The binder covered a face of bacterial DNA topoisomerase I built from short strands and the loops around them, where exposed aromatic side chains lie between basic and acidic patches. The binder was a nanobody, and both chains are numbered sequentially as shown, without an antibody numbering scheme.

Target sequence, possibly a single domain of the enzyme: MIKMGRYGKFMACSNFPDCRNTKAIVKSIGVTCPKCKEGEVVERKSKKNRIFYGCSKYPECDFISWDKPIGRDCPKCDHFLVENKKGKTTQVVCSNCDYKEEAQK

Starting nanobody: QVQLVESGGGLVQAGGSLRLSCAASGSSVSDLDMGWYRQAPGKQRDFLAVIDDDGGIYYADSVKGRFTISRDNAKNTAYLQMNSLKVEDTAVYYCAARDYDDPPRNYWGQGTQVTVSS

The two are predicted to dock like this:
Amino acid sequence: MIKMGRYGKFMACSNFPDCRNTKAIVKSIGVTCPKCKEGEVVERKSKKNRIFYGCSKYPECDFISWDKPIGRDCPKCDHFLVENKKGKTTQVVCSNCDYKEEAQK
Amino acid sequence: QVQLVESGGGLVQAGGSLRLSCAASGSSVSDLDMGWYRQAPGKQRDFLAVIDDDGGIYYADSVKGRFTISRDNAKNTAYLQMNSLKVEDTAVYYCAARDYDDPPRNYWGQGTQVTVSS
């Protein structure tokens, strides 16, 4: 059973030995937060049910991104890199400048 | 587009109280996360309190028991009641909002100075 909290989903404890304690289990994408470098990037839903990305340490960290961070920084400007999907093609682009690279597909 | 205007800052003696206000426009405060942060000179901006759009309230450990966040939906305003103020509470206090619309956005006020004297 998955329960929805404000700060993301958390996993039901169907396979855990102790189901009496419910902790918020946010849906991490396996990427360290680019802003605070301490939290994890998690998937969230907008009011219109579209995916965006935030920090697991919100509200302490207010990181937010429309595009999916990939866990690397831009070599030109030190801002974070994100996926940019156009149809079947995925590019890795900088969140700030015009740097881009080809994703392996 | 959400705009936030803080008021209520000023000079207060240690042990005293202040209430900060954050008037919102462009969206209802009941549709937003409304939060308070502060930044002392030379330090990072610190989280203090948030009231989410469902009415859930969270505080930083450093201010629990002394600060209270609230909102008044009719006045479209969030508040931070600060009691038992300490010199260490001296900072610029910022109102913030998070809108989960499309695209989701953070909004920040311009800040109000709070100075606590001994």
């Amino acid at each position: 059973m998955i329960k929805m909290g404000r700060y993301g989903k958390f996993m039901a404890c169907s396979n855990f030995p102790d189901c009496r304690n419910t902790k918020a289990i946010v849906k991490s994408i396996g990427v360290t937060c680019p802003k605070c470098k301490e939290g994890e990037v998690v998937e969230r839903k907008s009011k219109k049910n579209r995916i965006f990305y935030g920090c697991s340490k919100y509200p302490e960290c207010d990181f937010i991104s429309w595009d999916k961070p990939i866990g690397r920084d831009c070599p030109k400007c030190d801002h974070f890199l994100v996926e940019n999907k156009k149809g079947k093609t995925t590019q890795v682009v900088c969140s700030n400048c015009d740097y881009k690279e080809e994703a392996q597909k | 587009q959400v705009q936030l205007v803080e008021s209520g800052g000023g000079l207060v003696q240690a042990g005293g109280s202040l209430r900060l206000s954050c008037a919102a426009s462009g969206s209802s405060v009941s549709d937003l996360d409304m939060g308070w942060y502060r930044q002392a000179p030379g330090k990072q901006r610190d989280f203090l309190a948030v009231i989410d759009d469902d009415g859930g309230i969270y505080y930083a450990d450093s201010v629990k028991g002394r600060f209270t966040i609230s909102r008044d939906n009719a006045k479209n305003t969030a508040y931070l009641q600060m009691n038992s103020l300490k010199v260490e509470d001296t900072a610029v206090y910022y109102c913030a909002a998070r809108d989960y619309d499309d695209p989701p956005r953070n909004y920040w006020g311009q800040g109000t100075q709070v100075t606590v004297s001994s």

At the start, the binder's D33 in CDR1 and D52, D53 and D54 in CDR2 formed salt bridges with target R6, while its Y37, F47 and V50 met target P59. CDR3 ran across target K47, R50, F52, D62, I64 and W66. All structures and effects described here came from computation, and none was measured in an experiment. Each mutant was built on and compared with the reference, the best design up to that point.

The first mutant, D52→T with N106→R, scored far below the reference. Binder D52 had paired with target R6, and N106 in CDR3 had hydrogen-bonded to the backbone of target D62. The mutant could not be placed reliably, so the effects of losing a charge and enlarging position 106 could not be separated.

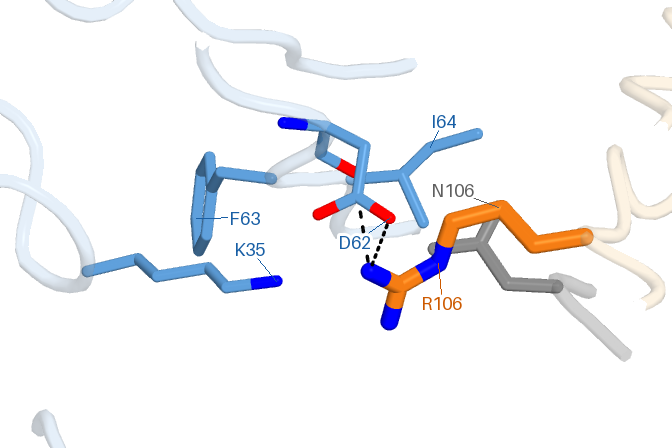
N106→R near target D62, F63 and I64, with the old side chain gray, the new one orange and target residues blue. These views use one predicted model apiece and draw its polar contacts as dashes; the text follows the consensus of the predictions, so the two can differ.

With D31→S and Y100→F, predicted binding was reduced. Position 31 in CDR1 only grazed target K47 in either form. In CDR3, F100 kept the backbone hydrogen bond to target K47 and the packing on F52, but traded R44 and K47 for R6 and Y58 as packing partners. Removing the hydroxyl may have reseated the ring, although neither substitution was tested alone.

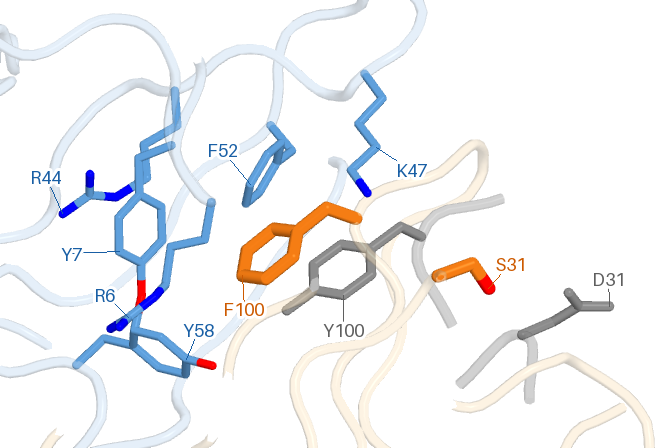
Y100→F and D31→S with target R6, Y7, R44, K47, F52 and Y58.

D33→E underperformed in silico. The longer acid kept the salt bridge to target R6 and the hydrogen bond to target Y58, added a hydrogen bond to Y7 and packed against both tyrosines. These richer contacts did not explain the decline.

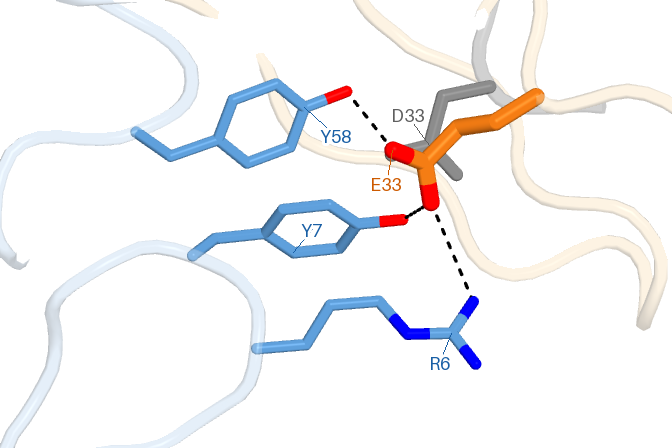
D33→E with target R6, Y7 and Y58.

The mutant combining D54→S and N106→Y was expected to be a much weaker binder. It removed a CDR2 salt bridge to target R6 and put a bulky ring where a small amide had bonded to the target's D62 backbone. No dependable complex emerged to show which mattered more.

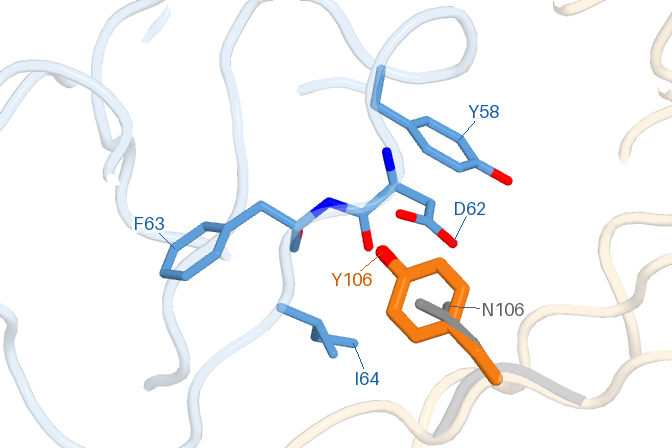
N106→Y laid onto the earlier design's pose, near target Y58, D62, F63 and I64.

D31→G together with D52→S scored above the reference. The G31 backbone hydrogen-bonded to target K47, while S52 gave up the salt bridge to R6 and held no steady contact. Elsewhere, binder Y58 gained packing on target F16, and binder N106 on target D62. The R6 pairing at position 52 thus appeared dispensable. Both substitutions were carried forward in the new reference.

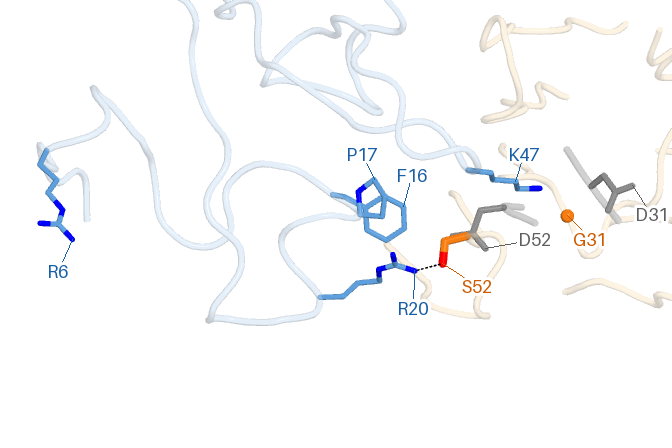
D52→S and D31→G with target R6, F16, P17, R20 and K47.

Predicted binding was greatly reduced by P104→V. This CDR3 proline had rested on the hydrophobic patch of target F52, I64 and W66, and with valine the binding mode became uncertain. Since valine is also hydrophobic, the shape of the proline ring or its restraint on the loop probably mattered.

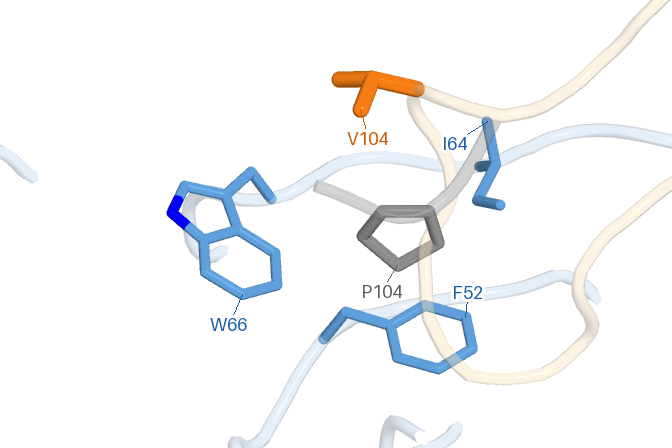
P104→V laid onto the earlier design's pose, beside target F52, I64 and W66.

A mutant carrying S52→K, D102→G and N106→T scored below the reference. The binder shifted, and K52 formed a salt bridge with target D18. In CDR3, however, G102 barely reached target W66, whereas the aspartate had packed on W66 and K48, hydrogen-bonded to S46 and paired with R50. T106 still bonded to target D62, though no longer to its backbone. The CDR3 losses may have outweighed the new charge pair.

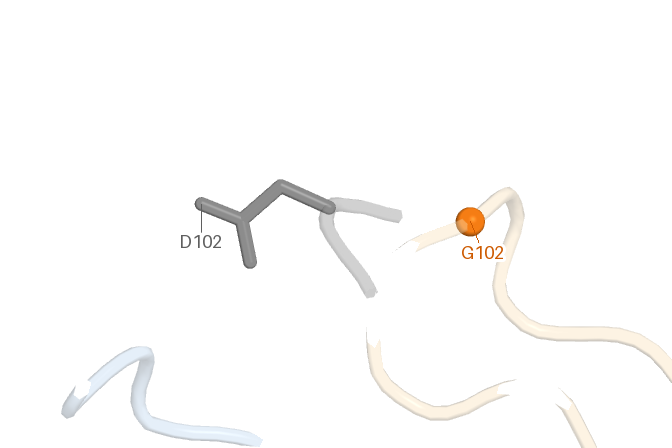
D102→G, with the old binder laid onto the new pose.

G31→I left predicted binding essentially unchanged. The backbone hydrogen bond to target K47 disappeared, and the isoleucine only brushed that lysine. Neither the bond nor a small residue seemed necessary here, and the reference kept G31.

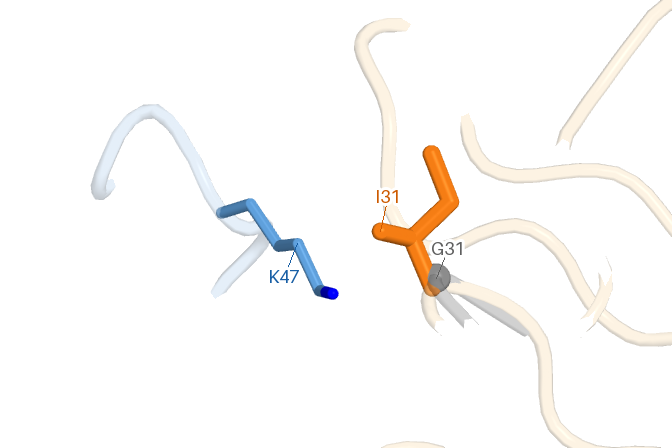
G31→I near target K47, with the old binder laid onto the new pose.

Y100→H underperformed by a wide margin in silico. Histidine preserved both the backbone hydrogen bond and the packing with target K47, but lost contact with F52. The smaller, more polar ring was probably a poor cover for that hydrophobic side chain. The earlier phenylalanine mutant had retained the F52 contact and had fallen less far.

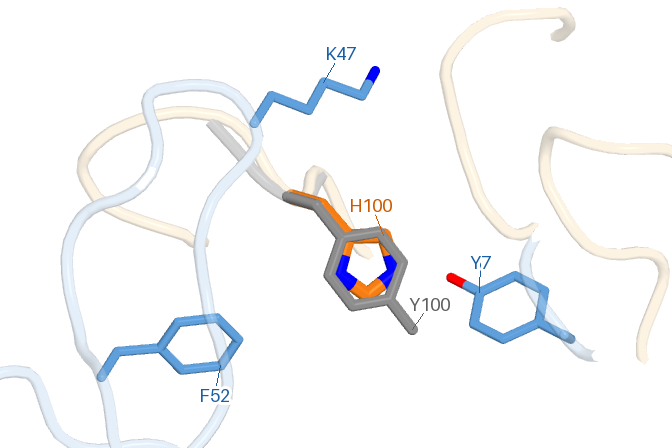
Y100→H near target Y7, K47 and F52, with the old binder laid onto the new pose.

P103→I scored level with the reference. Isoleucine kept this CDR3 position's packing on target W66 and also reached R50, while binder D102 and P104 lost their packing on W66. New salt bridges from binder D33 and D53 brought no net gain. This proline appeared more replaceable than its neighbor, but it stayed.

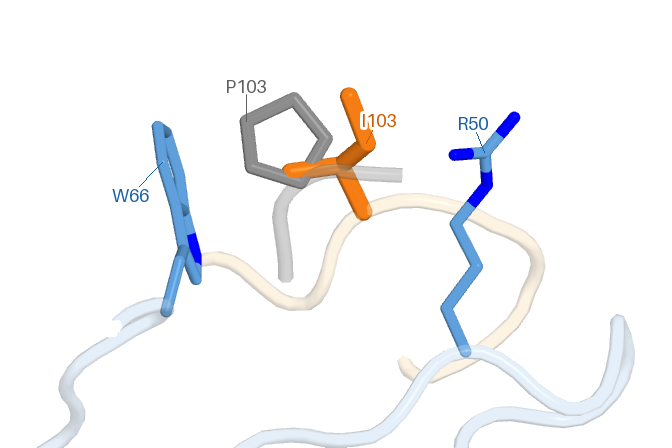
P103→I with target R50 and W66.

After D102→E, predicted binding was about the same. Glutamate maintained the hydrogen bond to target S46, the salt bridge to R50 and the packing on K48 and W66, and also packed on S46 and R50. Either acid seemed able to serve this basic patch, and aspartate was retained.

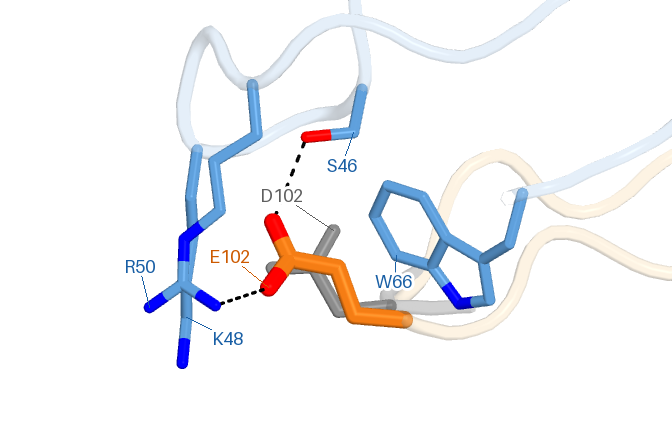
D102→E with target S46, K48, R50 and W66.

The pair D33→N and P104→I scored far below the reference, and the model gave no trustworthy placement. Binder D33 had hydrogen-bonded to target Y58, and P104 had covered target F52, I64 and W66. Given the valine result, a branched side chain at 104 was a likely cause, though a contribution from N33 could not be excluded.

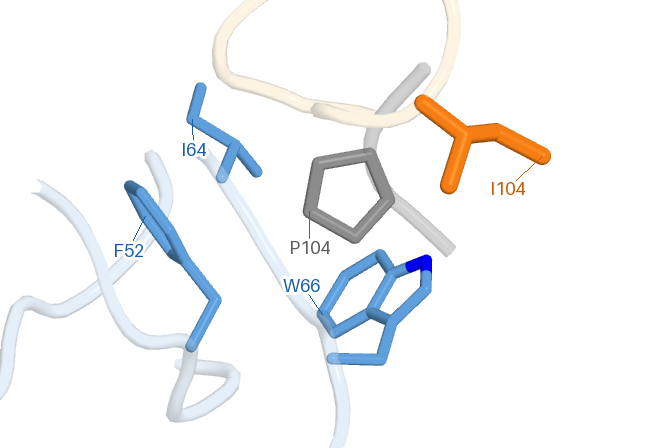
P104→I with target F52, I64 and W66.

N106→G was expected to be a far weaker binder. The asparagine had packed on target D62 and hydrogen-bonded to both its side chain and its backbone, whereas glycine made no steady contact. The binder moved, and its Y58 lost target F16, P59 and E60. This single substitution suggested that the amide helped hold the whole binder in position.

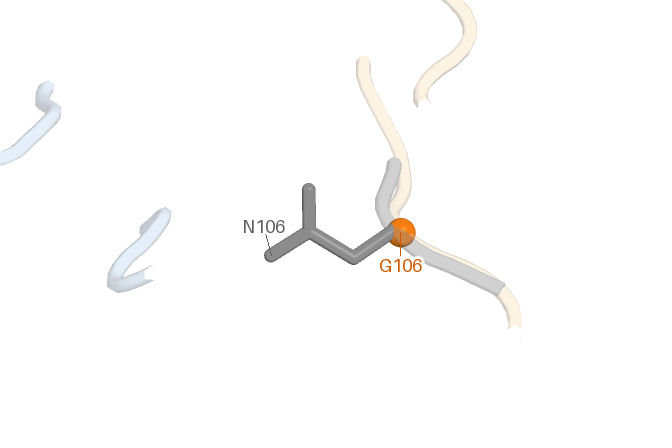
N106→G, with the old binder laid onto the new pose.

Combining R98→Y, Y100→S and D102→Q sharply reduced predicted binding. In CDR3, R98 had packed on target Y58 and I64 and bonded to the backbone of D62 and F63. Tyrosine lacks its spread of hydrogen-bond donors, serine offers no ring for target F52, and glutamine has no charge for target R50. The complex was too uncertain to apportion the loss.

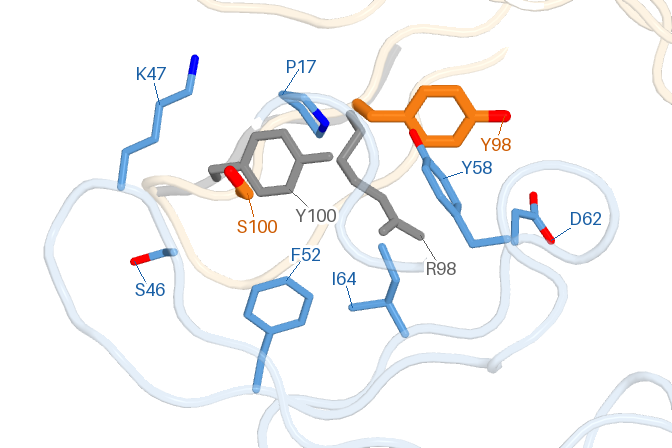
Y100→S and R98→Y with target P17, S46, K47, F52, Y58, D62 and I64.

The mutant with Y58→L, D99→V and D102→F strongly underperformed in silico. Binder Y58 in CDR2 had packed on target F16 and P59 and hydrogen-bonded to E60, D99 had only skimmed K47, and D102 had paired with R50. All became nonpolar, and without a credible model of the complex no single substitution could be blamed.

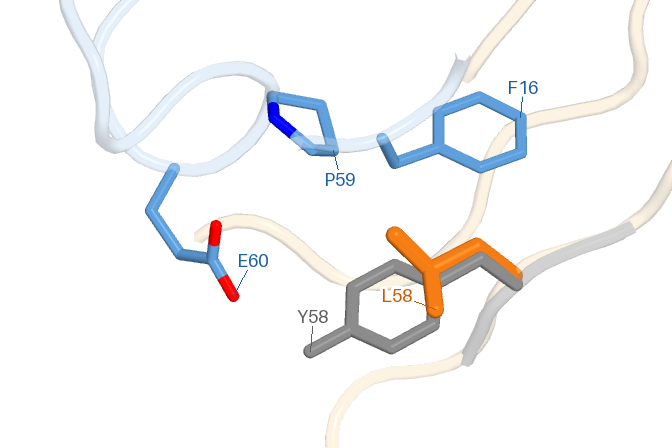
Binder Y58→L laid onto the earlier design's pose, near target F16, P59 and E60.

R98→Y with Y100→I scored far below the reference and had no well-defined binding mode. Removing the arginine would relieve its like-charge approach to target R44, but evidently that did not compensate. The loss of its bonds to the target backbone, of the ring over target F52, or of both was the probable reason.

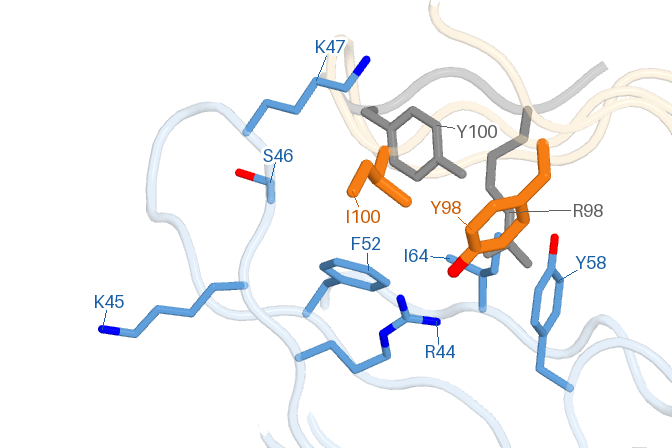
Y100→I and R98→Y with target R44, K45, S46, K47, F52, Y58 and I64.

For D54→G with N106→R, predicted binding was much reduced. Binder D54 had by then been paired with target R20, and N106 with D62. Arginine might seem a good match for that acid, yet neither mutant containing R106 could be placed with confidence. Its length may not have suited the close approach made by asparagine, although both mutants also lost a CDR2 acid.

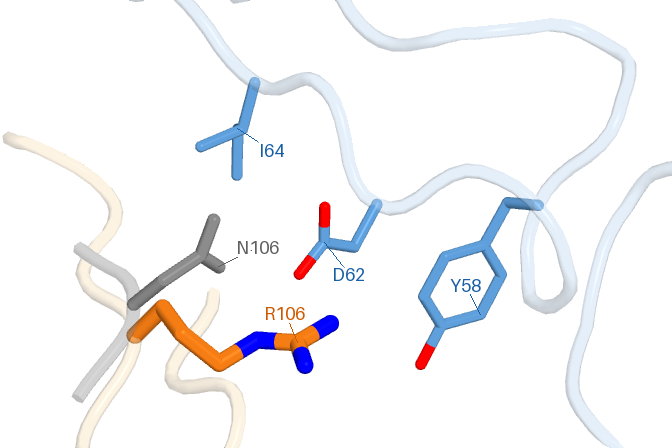
N106→R with target Y58, D62 and I64.

D53→N outperformed the reference in silico. Neither residue at this CDR2 position touched the target steadily, so the gain was probably indirect, perhaps from easing repulsion with the binder's adjacent D54. Binder D101 moved its salt bridge from target K48 to K47, D102 gained packing on R50, and G31 lost its bond to K47. This mutant became the reference.

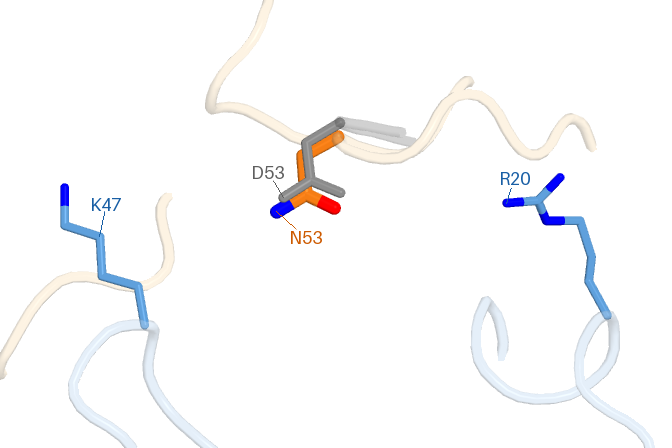
D53→N with target R20 and K47.

The mutant bearing S52→Y, Y58→N and D102→W was expected to be a stronger binder, and all three substitutions were kept. The binder shifted, and W102 packed across target R50, I51, F52 and W66, giving up the hydrogen bond to S46. Binder P104 gained a backbone hydrogen bond to target W66 but left I64, while R105 reached W66 and N106 reached I64. In CDR2, position 52 left target F16 and only grazed target Y58 and P59, and N58 exchanged F16, P59 and E60 for D18. The broad indole plausibly suited the aromatic patch, but it was not tested alone, and the earlier mutant containing F102 had fared badly.

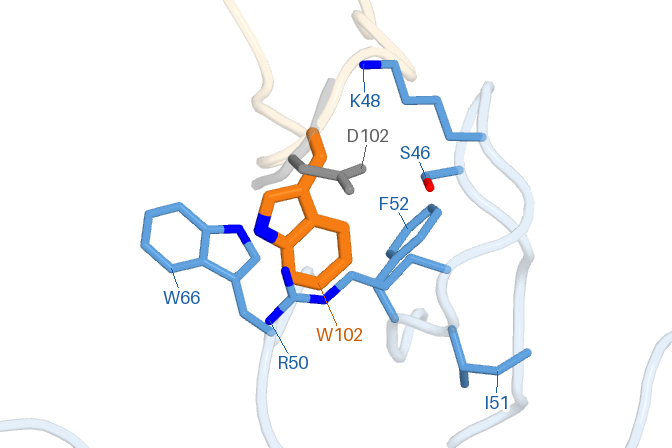
D102→W with target S46, K48, R50, I51, F52 and W66.

That mutant was the best design overall. It carried D31→G, D52→Y, D53→N, Y58→N and D102→W relative to the start, scored far above it, and had a confidently predicted interface.

Final nanobody: QVQLVESGGGLVQAGGSLRLSCAASGSSVSGLDMGWYRQAPGKQRDFLAVIYNDGGINYADSVKGRFTISRDNAKNTAYLQMNSLKVEDTAVYYCAARDYDWPPRNYWGQGTQVTVSS

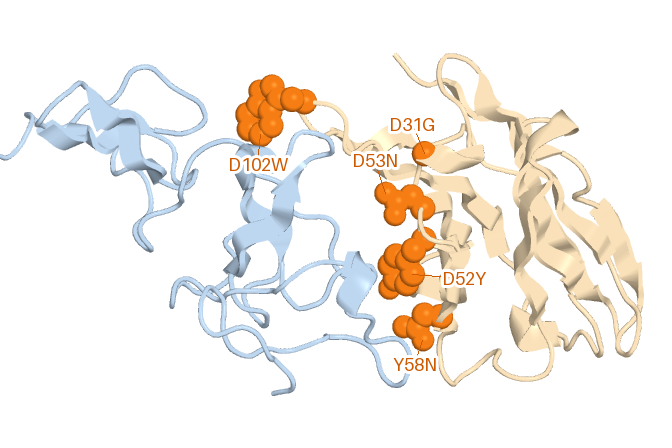
The final complex, with the target pale blue, the binder pale orange and side chains that differ from the start as orange spheres.

For this target, the predictions favored an interface carried mainly by CDR3. The clearest preferences were tyrosine at binder position 100 over target F52, proline at 104 against F52 and W66, and asparagine at 106 bonded to D62. Arginine at 98, bonded to the backbone of target D62 and F63, also looked worth keeping, though it was only replaced alongside Y100. Position 102 accepted either acid beside target R50, and the best combination placed tryptophan there. The binder's Y37, F47 and V50 held target P59 and were never varied.

Outside CDR3, the predictions favored the shorter acid at binder position 33 against target Y58 and a neutral amide at 53, and they did not require the original salt bridges to target R6. Positions 31 and 103 each tolerated isoleucine. The choices to avoid were histidine at 100, branched residues at 104, glycine at 106 and, less certainly, long or bulky side chains at 106.